# Reshaping a minibinder for axonemal dynein light chain 1

The target was axonemal dynein light chain 1, a leucine-rich repeat protein associated with the motors that drive cilia. The binding site covered a sheet of parallel strands, its exposed edge, and the neighbouring loops and helix.

Target sequence: MAEATTIKGALARGEEKTGQKPSEARAIRLYAQIPPVEKMDASLSTLSNCEKLSLTTNCIEKTANLNDLKTLRILSLGRNNTNNLNELEVVGDTLEELWIPYNFTEKLKGTHVMKKLKILYMSNNLVKDG

Starting binder, 85 residues: GKIILEAIRLALGIYIFSNGGQEIIVVASKDEDEAWEMSTEEKYEKAKKLHKSPPITYEFDNEDDMYDFIAGLMEKEEEALEELQ

Here is the predicted structure of the unmutated complex.
Amino acid sequence: MAEATTIKGALARGEEKTGQKPSEARAIRLYAQIPPVEKMDASLSTLSNCEKLSLTTNCIEKTANLNDLKTLRILSLGRNNTNNLNELEVVGDTLEELWIPYNFTEKLKGTHVMKKLKILYMSNNLVKDG
Amino acid sequence: GKIILEAIRLALGIYIFSNGGQEIIVVASKDEDEAWEMSTEEKYEKAKKLHKSPPITYEFDNEDDMYDFIAGLMEKEEEALEELQ
């Protein structure tokens, strides 16, 4: 069975390639990993300066480990397997853009607590077919 | 109580939705790369300058129904965008 890419491993590879530490990066793009990321692991908590985070086109089912991303303004979770976005409330004070197209859950409520949200990217959600 | 949603279509695949004073631009988009480098403020202001349809007001019994409506509306926009090219 092929092992899923971990966020910790992907961040380490990015650091080797660019020389930039994840904790210092303002933008992190981990979309379309091969093999896909399945879990939002605790290494996300090291992204203390991250303003833009993309995990688009992976196989993530549960959002987690976002509460330490105090500077997060843009989050992309498009084309994943998420059905619950409750953890997004923890970044609601800073989030300005949310990308959640494709196979999205019915759990869009809570976006109204994101007082700074200006742009929402979405399409092909499952909730309307219900 | 009823939830009130005002919708304004700015362009194919782009709407402004307003609920209780908060205004959010919703975009049917699949291409993150084109938007990644532009700031949120630049995207917001650029979209606000687009041609606007007259606003339409909708009512819902709860937030879940409102979000379902928004999602369905944007899915139709995406279908139209794909068929355009």

All structures and effects on binding described here came from computer predictions, not experiments. Each variant was built from the incumbent, the best design so far, and its swaps were kept only if it improved on that design.

## M74H

The binder's M74, in its third helix, rested against the target's M122. Swapping it for histidine caused a large predicted loss, and the complex could not be modelled reliably. A rigid, polar ring probably made a poor substitute for a flexible, nonpolar chain here.

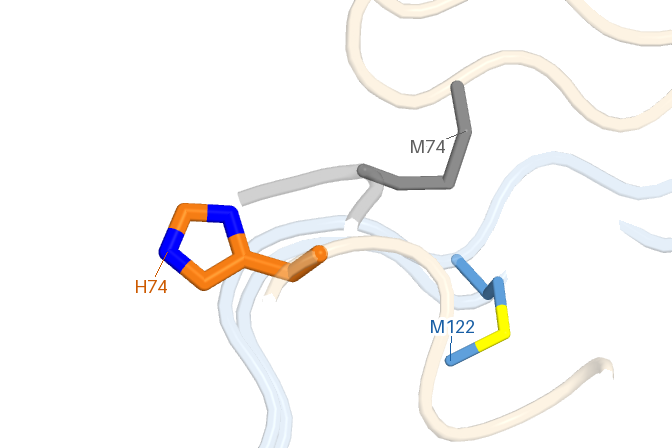
M74H beside the target's M122, with the old side chain gray, the new one orange and target residues blue. Throughout, dashed lines are the polar contacts of just the one model drawn; only those that persist from model to model count as bonds in the text.

## D33Y, E75L and E78V

The binder's D33 and E75 formed salt bridges with the target's R29 and K128, respectively, while its E78 hydrogen-bonded to the target's Y102 and S123. With all three replaced, predicted binding was weaker. The new side chains only grazed the target, and the binder's E32 lost its hydrogen bonds. The combined loss of polar contacts may have been responsible.

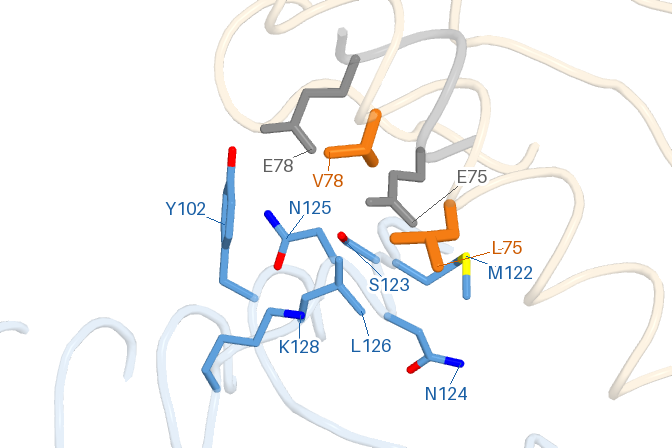
E78V and E75L near the target's Y102, M122, S123, N124 and K128.

## W36F

W36, in the binder's first helix, lay across the target's R29, K52 and S54, with a backbone hydrogen bond to K52. Phenylalanine made a poorer predicted binder. It covered the same patch and reached the target's L53 and I74, but the hydrogen bond disappeared. Tryptophan's broader ring may have seated the helix better.

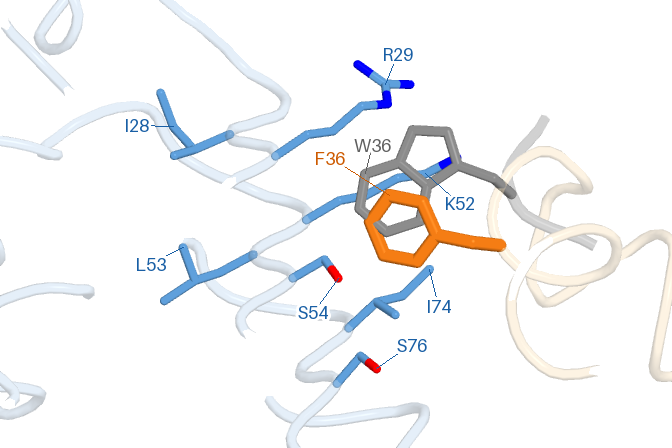
W36F among the target's R29, K52, L53, S54 and I74.

## D33Q and D68P

The binder's D33 paired with the target's R29, whereas D68 had no regular partner. Predicted affinity decreased. Neither replacement engaged the target. Glutamine gave up the salt bridge and proline may have distorted the third helix, but their effects could not be separated.

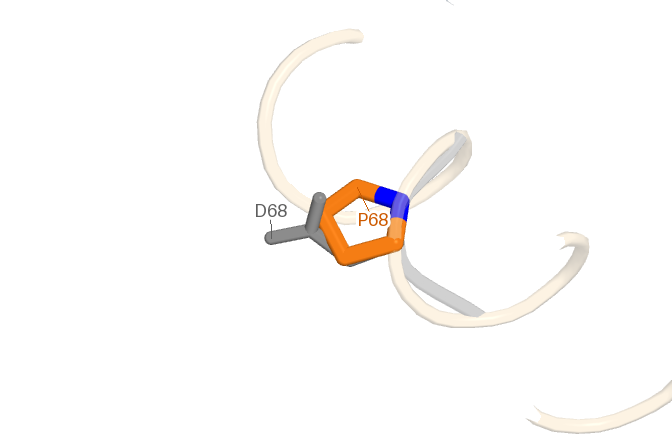
D68P, with the old binder overlaid on the new pose and no target residue near enough to show.

## E32Y and M74F

The binder's E32 hydrogen-bonded to the target's S54 and T56 and leaned on its W99; M74 met the target's M122. The predicted loss was large, leaving no trustworthy binding arrangement. Either bulky ring could have crowded its surroundings.

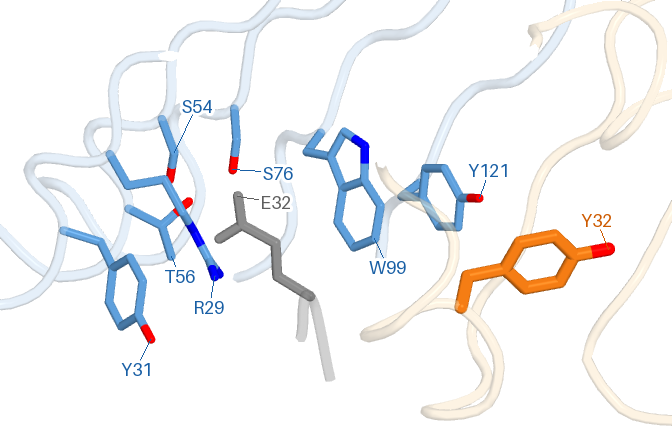
E32Y laid onto the earlier design's pose, near the target's S54, T56 and W99.

## E23K and E37D

The binder's E23 brushed the target's L117 and K118, and E37 brushed its K52. This pair of swaps was predicted to weaken binding. Both positions stayed peripheral, while the binder's E78 lost a hydrogen bond to the target's S123. The contacts offered no clear explanation.

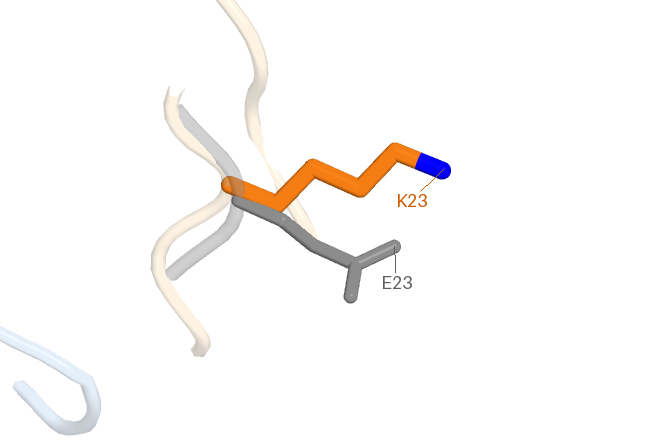
E23K, with no target residue close enough to draw.

## V26L, E63D and E75D

The binder's V26 sat against the target's L120 and M122, E63 skimmed its K109 and H112, and E75 paired with its K128. Predicted affinity was essentially unchanged, so the incumbent stayed. Leucine kept the L120 contact, D63 fell out of reach, and D75 gave up the salt bridge, which was therefore probably dispensable.

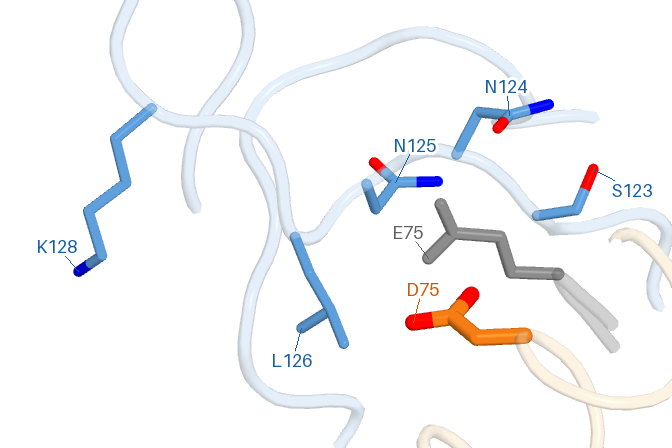
E75D near the target's S123, N124, N125 and K128.

## V26I and D31G

The binder's V26 contacted the target's L120 and M122, and the loop residue D31 grazed its W99. Predicted binding held steady, and neither swap was kept. Isoleucine preserved both nonpolar contacts, suggesting room for slightly more bulk. The binder's D33 lost its salt bridge without an evident net cost.

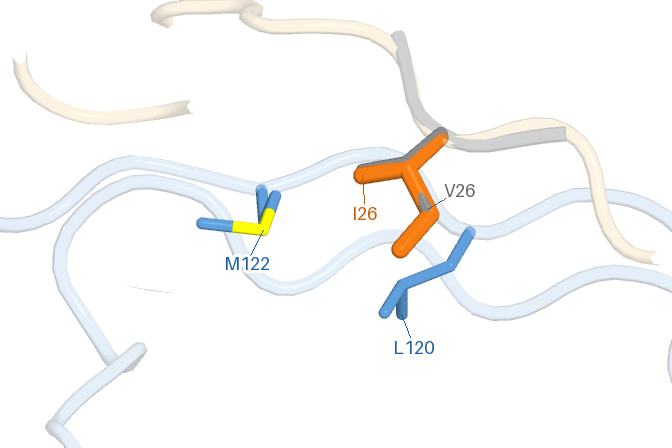
V26I against the target's L120 and M122.

## Q22R, D68A and G72A

The binder's Q22 hydrogen-bonded to the backbone of the target's M114, while D68 and G72 had no lasting contacts. Together the swaps brought a predicted gain, and this variant became the incumbent.

Arginine kept that bond, added one to the target's H112 backbone and lay along its K115. The alanines made little or no contact, but alanine favours helices and may have steadied the third one. No single swap could be credited.

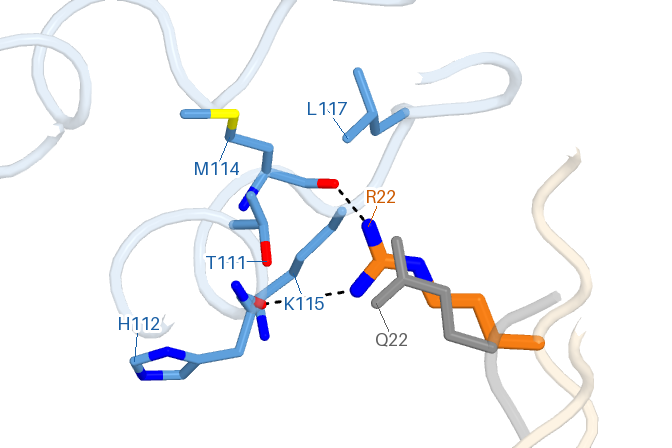
Q22R beside the target's H112, M114 and K115.

## Y44E

Y44, in the binder's second helix, rested on the target's K118. Glutamate left predicted affinity about the same and was not retained. It still lay against K118, so this contact apparently did not need an aromatic ring.

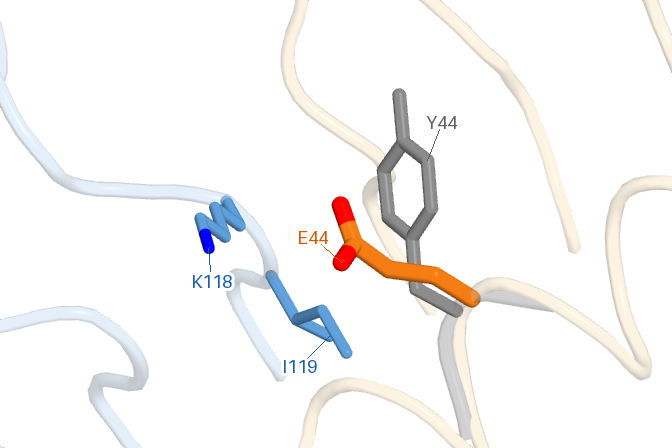
Y44E beside the target's K118 and I119.

## I25R and V27F

These binder residues paired with the target's edge strand through backbone hydrogen bonds, I25 with K118 and L120, and V27 with L120 and M122. V27 also touched the target's Y121. Predicted binding was far weaker, with no dependable model of the complex. Larger side chains may have kept the strands from lying together.

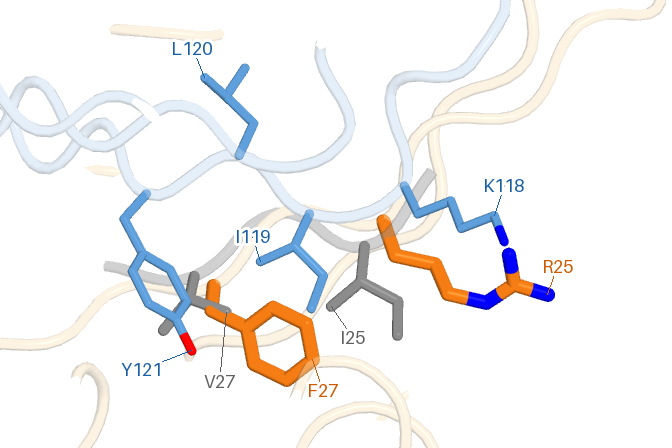
V27F and I25R along the target's K118, I119, L120 and Y121.

## V27I, W36F and E75K

The binder's V27 paired with the edge strand, W36 covered the target's R29, K52 and S54, and E75 now hydrogen-bonded to the backbone of its N124. The result was a predicted loss. Isoleucine preserved the pairing and phenylalanine stayed on its patch, but lysine disengaged. W36F had been unfavourable alone and plausibly contributed again.

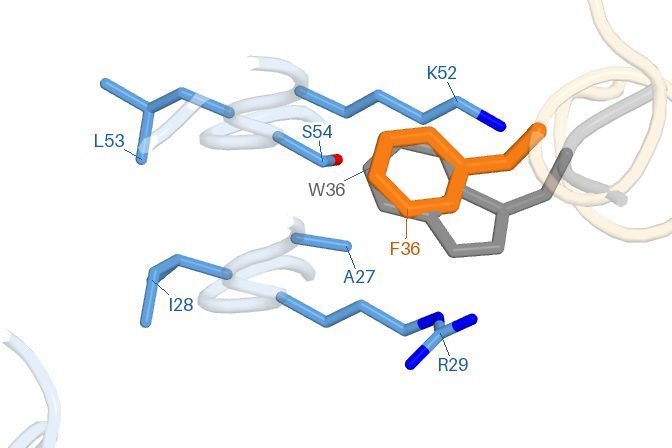
W36F among the target's A27, R29, K52 and S54.

## E32F and E82K

In the incumbent, E32 formed a salt bridge with the target's R29, hydrogen-bonded to its S54, T56 and S76, and touched its W99. The binder's E82 merely skimmed the target's Y102 and N124. Predicted affinity decreased. K82 remained marginal, while F32 lay against the target's T56, W99 and P101. Nonpolar contact probably could not replace the polar network.

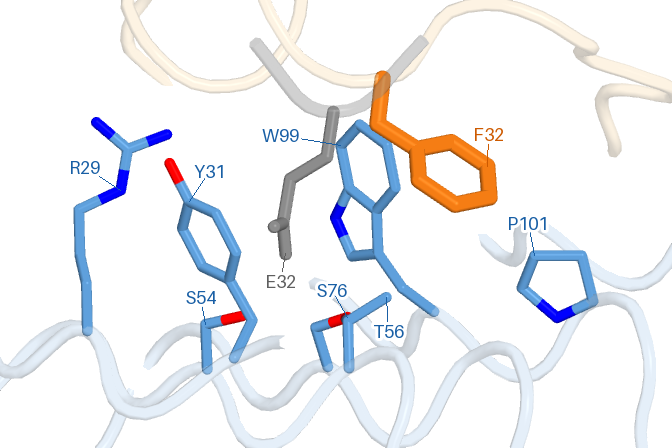
E32F near the target's S54, T56, S76, W99 and P101.

## E6K and K30V

The binder's E6 had no consistent target contact, and its loop residue K30 lay against the target's W99 and Y121. This variant was a better predicted binder and took over as incumbent.

K6 stayed off the interface, V30 retained the Y121 contact, and the binder's W36 extended to the target's I28 and L53. A compact nonpolar residue may have helped the adjoining helix settle, although neither swap was tested alone.

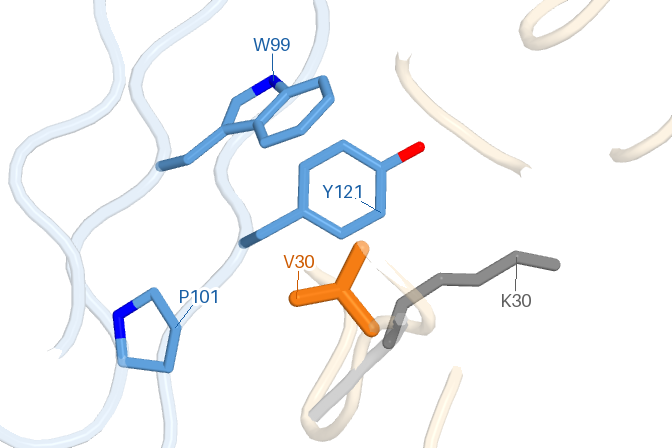
K30V near the target's W99, P101 and Y121.

## I25Q, E32D and E78L

The binder's I25 paired with the edge strand, E32 hydrogen-bonded to the target's T56 and S76, and E78 bonded to its N124. Predicted binding was weaker. Glutamine maintained the backbone pairing, but both other positions lost their hydrogen bonds. Aspartate was probably too short despite keeping the charge, and leucine has no polar group to offer.

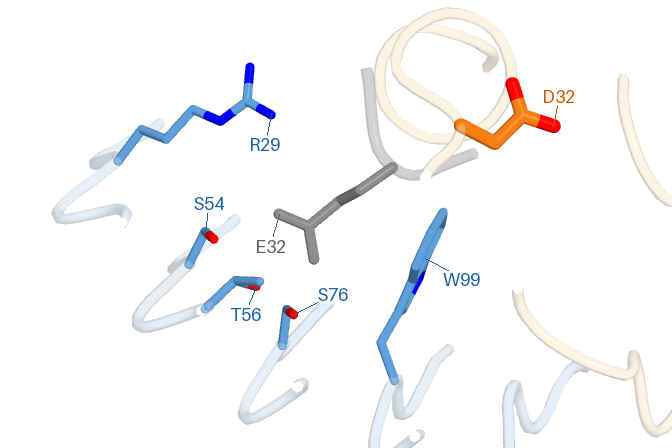
E32D near the target's T56, S76 and W99.

## E23D, K43M and A71V

The binder's K43 formed a salt bridge with the target's E97 and touched its I119. E23 grazed the target's L117 and K118, and A71 its L108 and M122. A predicted loss followed. D23 stayed peripheral, V71 reached the target's Y102 and T105, and M43 kept only I119. The missing salt bridge was a plausible cause, though not an isolated one.

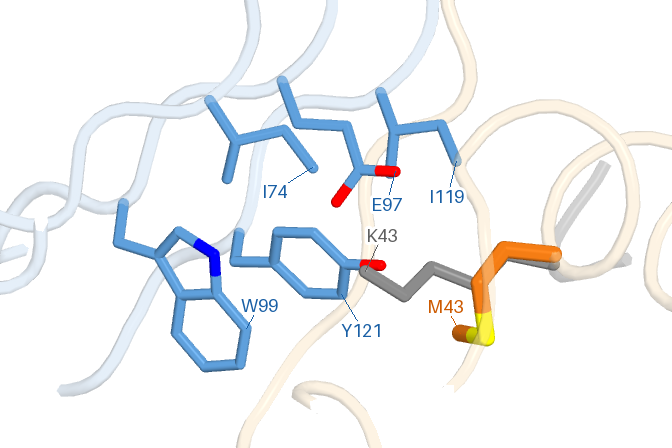
K43M near the target's E97, W99 and I119.

## T40N

The binder's T40 hydrogen-bonded to the target's R73 and E97 and nestled against E97. This single swap was predicted to weaken binding greatly. Asparagine bonded to the target's E96 instead, and the binder's W36 lost touch with the target's W99. Threonine's short, branched shape probably placed its hydroxyl where a longer amide could not substitute.

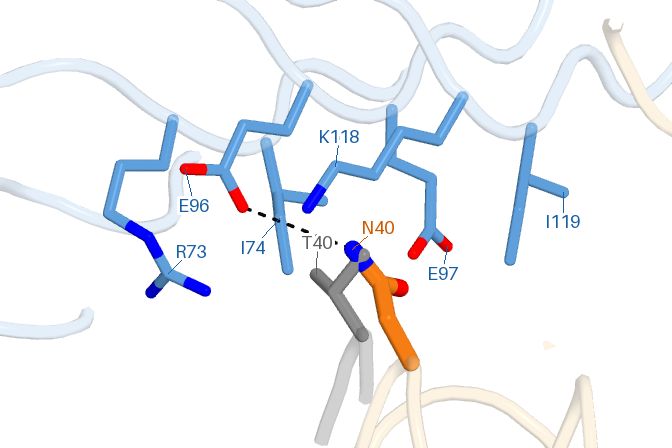
T40N among the target's R73, E96, E97 and K118.

## R22Q

The binder's R22 hydrogen-bonded to the backbone of the target's M114. Restoring glutamine made little difference to predicted affinity, so arginine remained. Glutamine bonded to the backbone of the target's M114, K115 and L117, suggesting that either long hydrogen-bond donor served. The earlier gain that included Q22R may thus have owed more to the alanines.

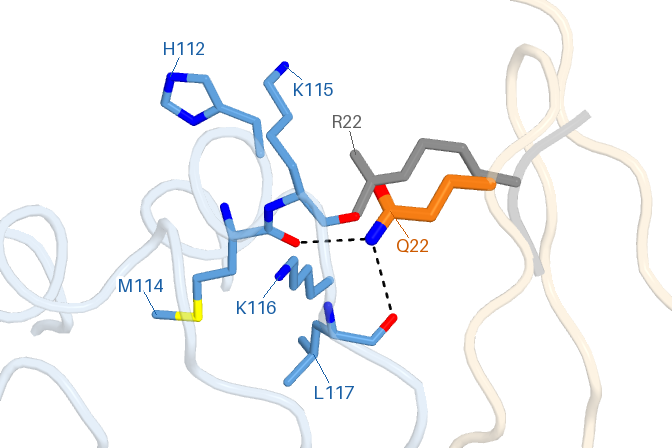
R22Q beside the target's M114, K115 and L117.

## N19I

N19, in the binder's second strand, had no persistent contact with the target. Predicted affinity increased with isoleucine, and the swap was kept. I19 also stayed off the interface, while the binder's Y67 gained a hydrogen bond to the target's T111 and its V26 lost the target's M122. The benefit was presumably indirect, perhaps reflecting isoleucine's preference for strands.

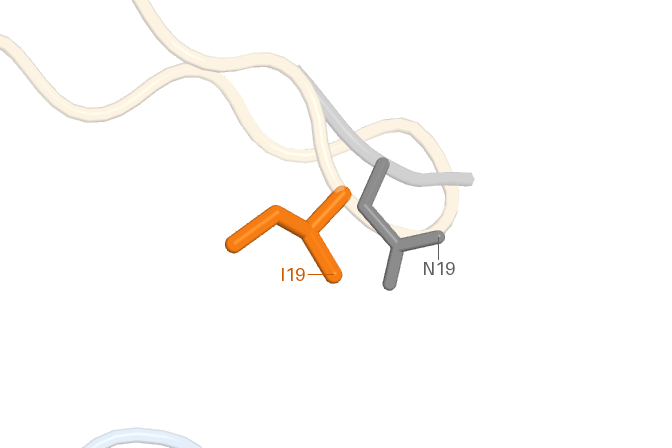
N19I, with no target residue within drawing range.

## The final design

The best design combined E6K, N19I, Q22R, K30V, D68A and G72A. It showed a large predicted gain over the start, with a confidently modelled interface.

Final sequence: GKIILKAIRLALGIYIFSIGGREIIVVASVDEDEAWEMSTEEKYEKAKKLHKSPPITYEFDNEDDMYAFIAALMEKEEEALEELQ

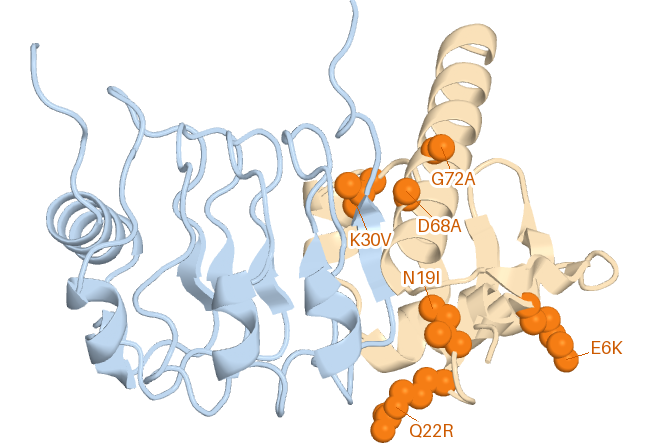
The final complex, with the target pale blue, the binder pale orange and side chains changed from the start as orange spheres.

## What this target wants

The predictions favoured a binder strand paired with the target's K118, L120 and M122, with compact branched residues at binder positions 25 and 27 and an aliphatic one at 26. Across the sheet, they favoured tryptophan at binder position 36 and threonine at 40 facing the target's R73 and E97, both supported by single swaps. Combined swaps also pointed to glutamate at 32 for the target's T56 and S76, lysine at 43 for its E97, and glutamate at 78 near its S123 and N124.

Binder positions 22 and 44 tolerated the alternatives tried. Predicted gains came with valine at 30 and with changes outside the main contacts, including strand-favouring and helix-favouring residues. The predictions argued against rings in place of the binder's M74 or E32, bulky side chains along the paired strand, and trading well-placed polar groups for nonpolar contact.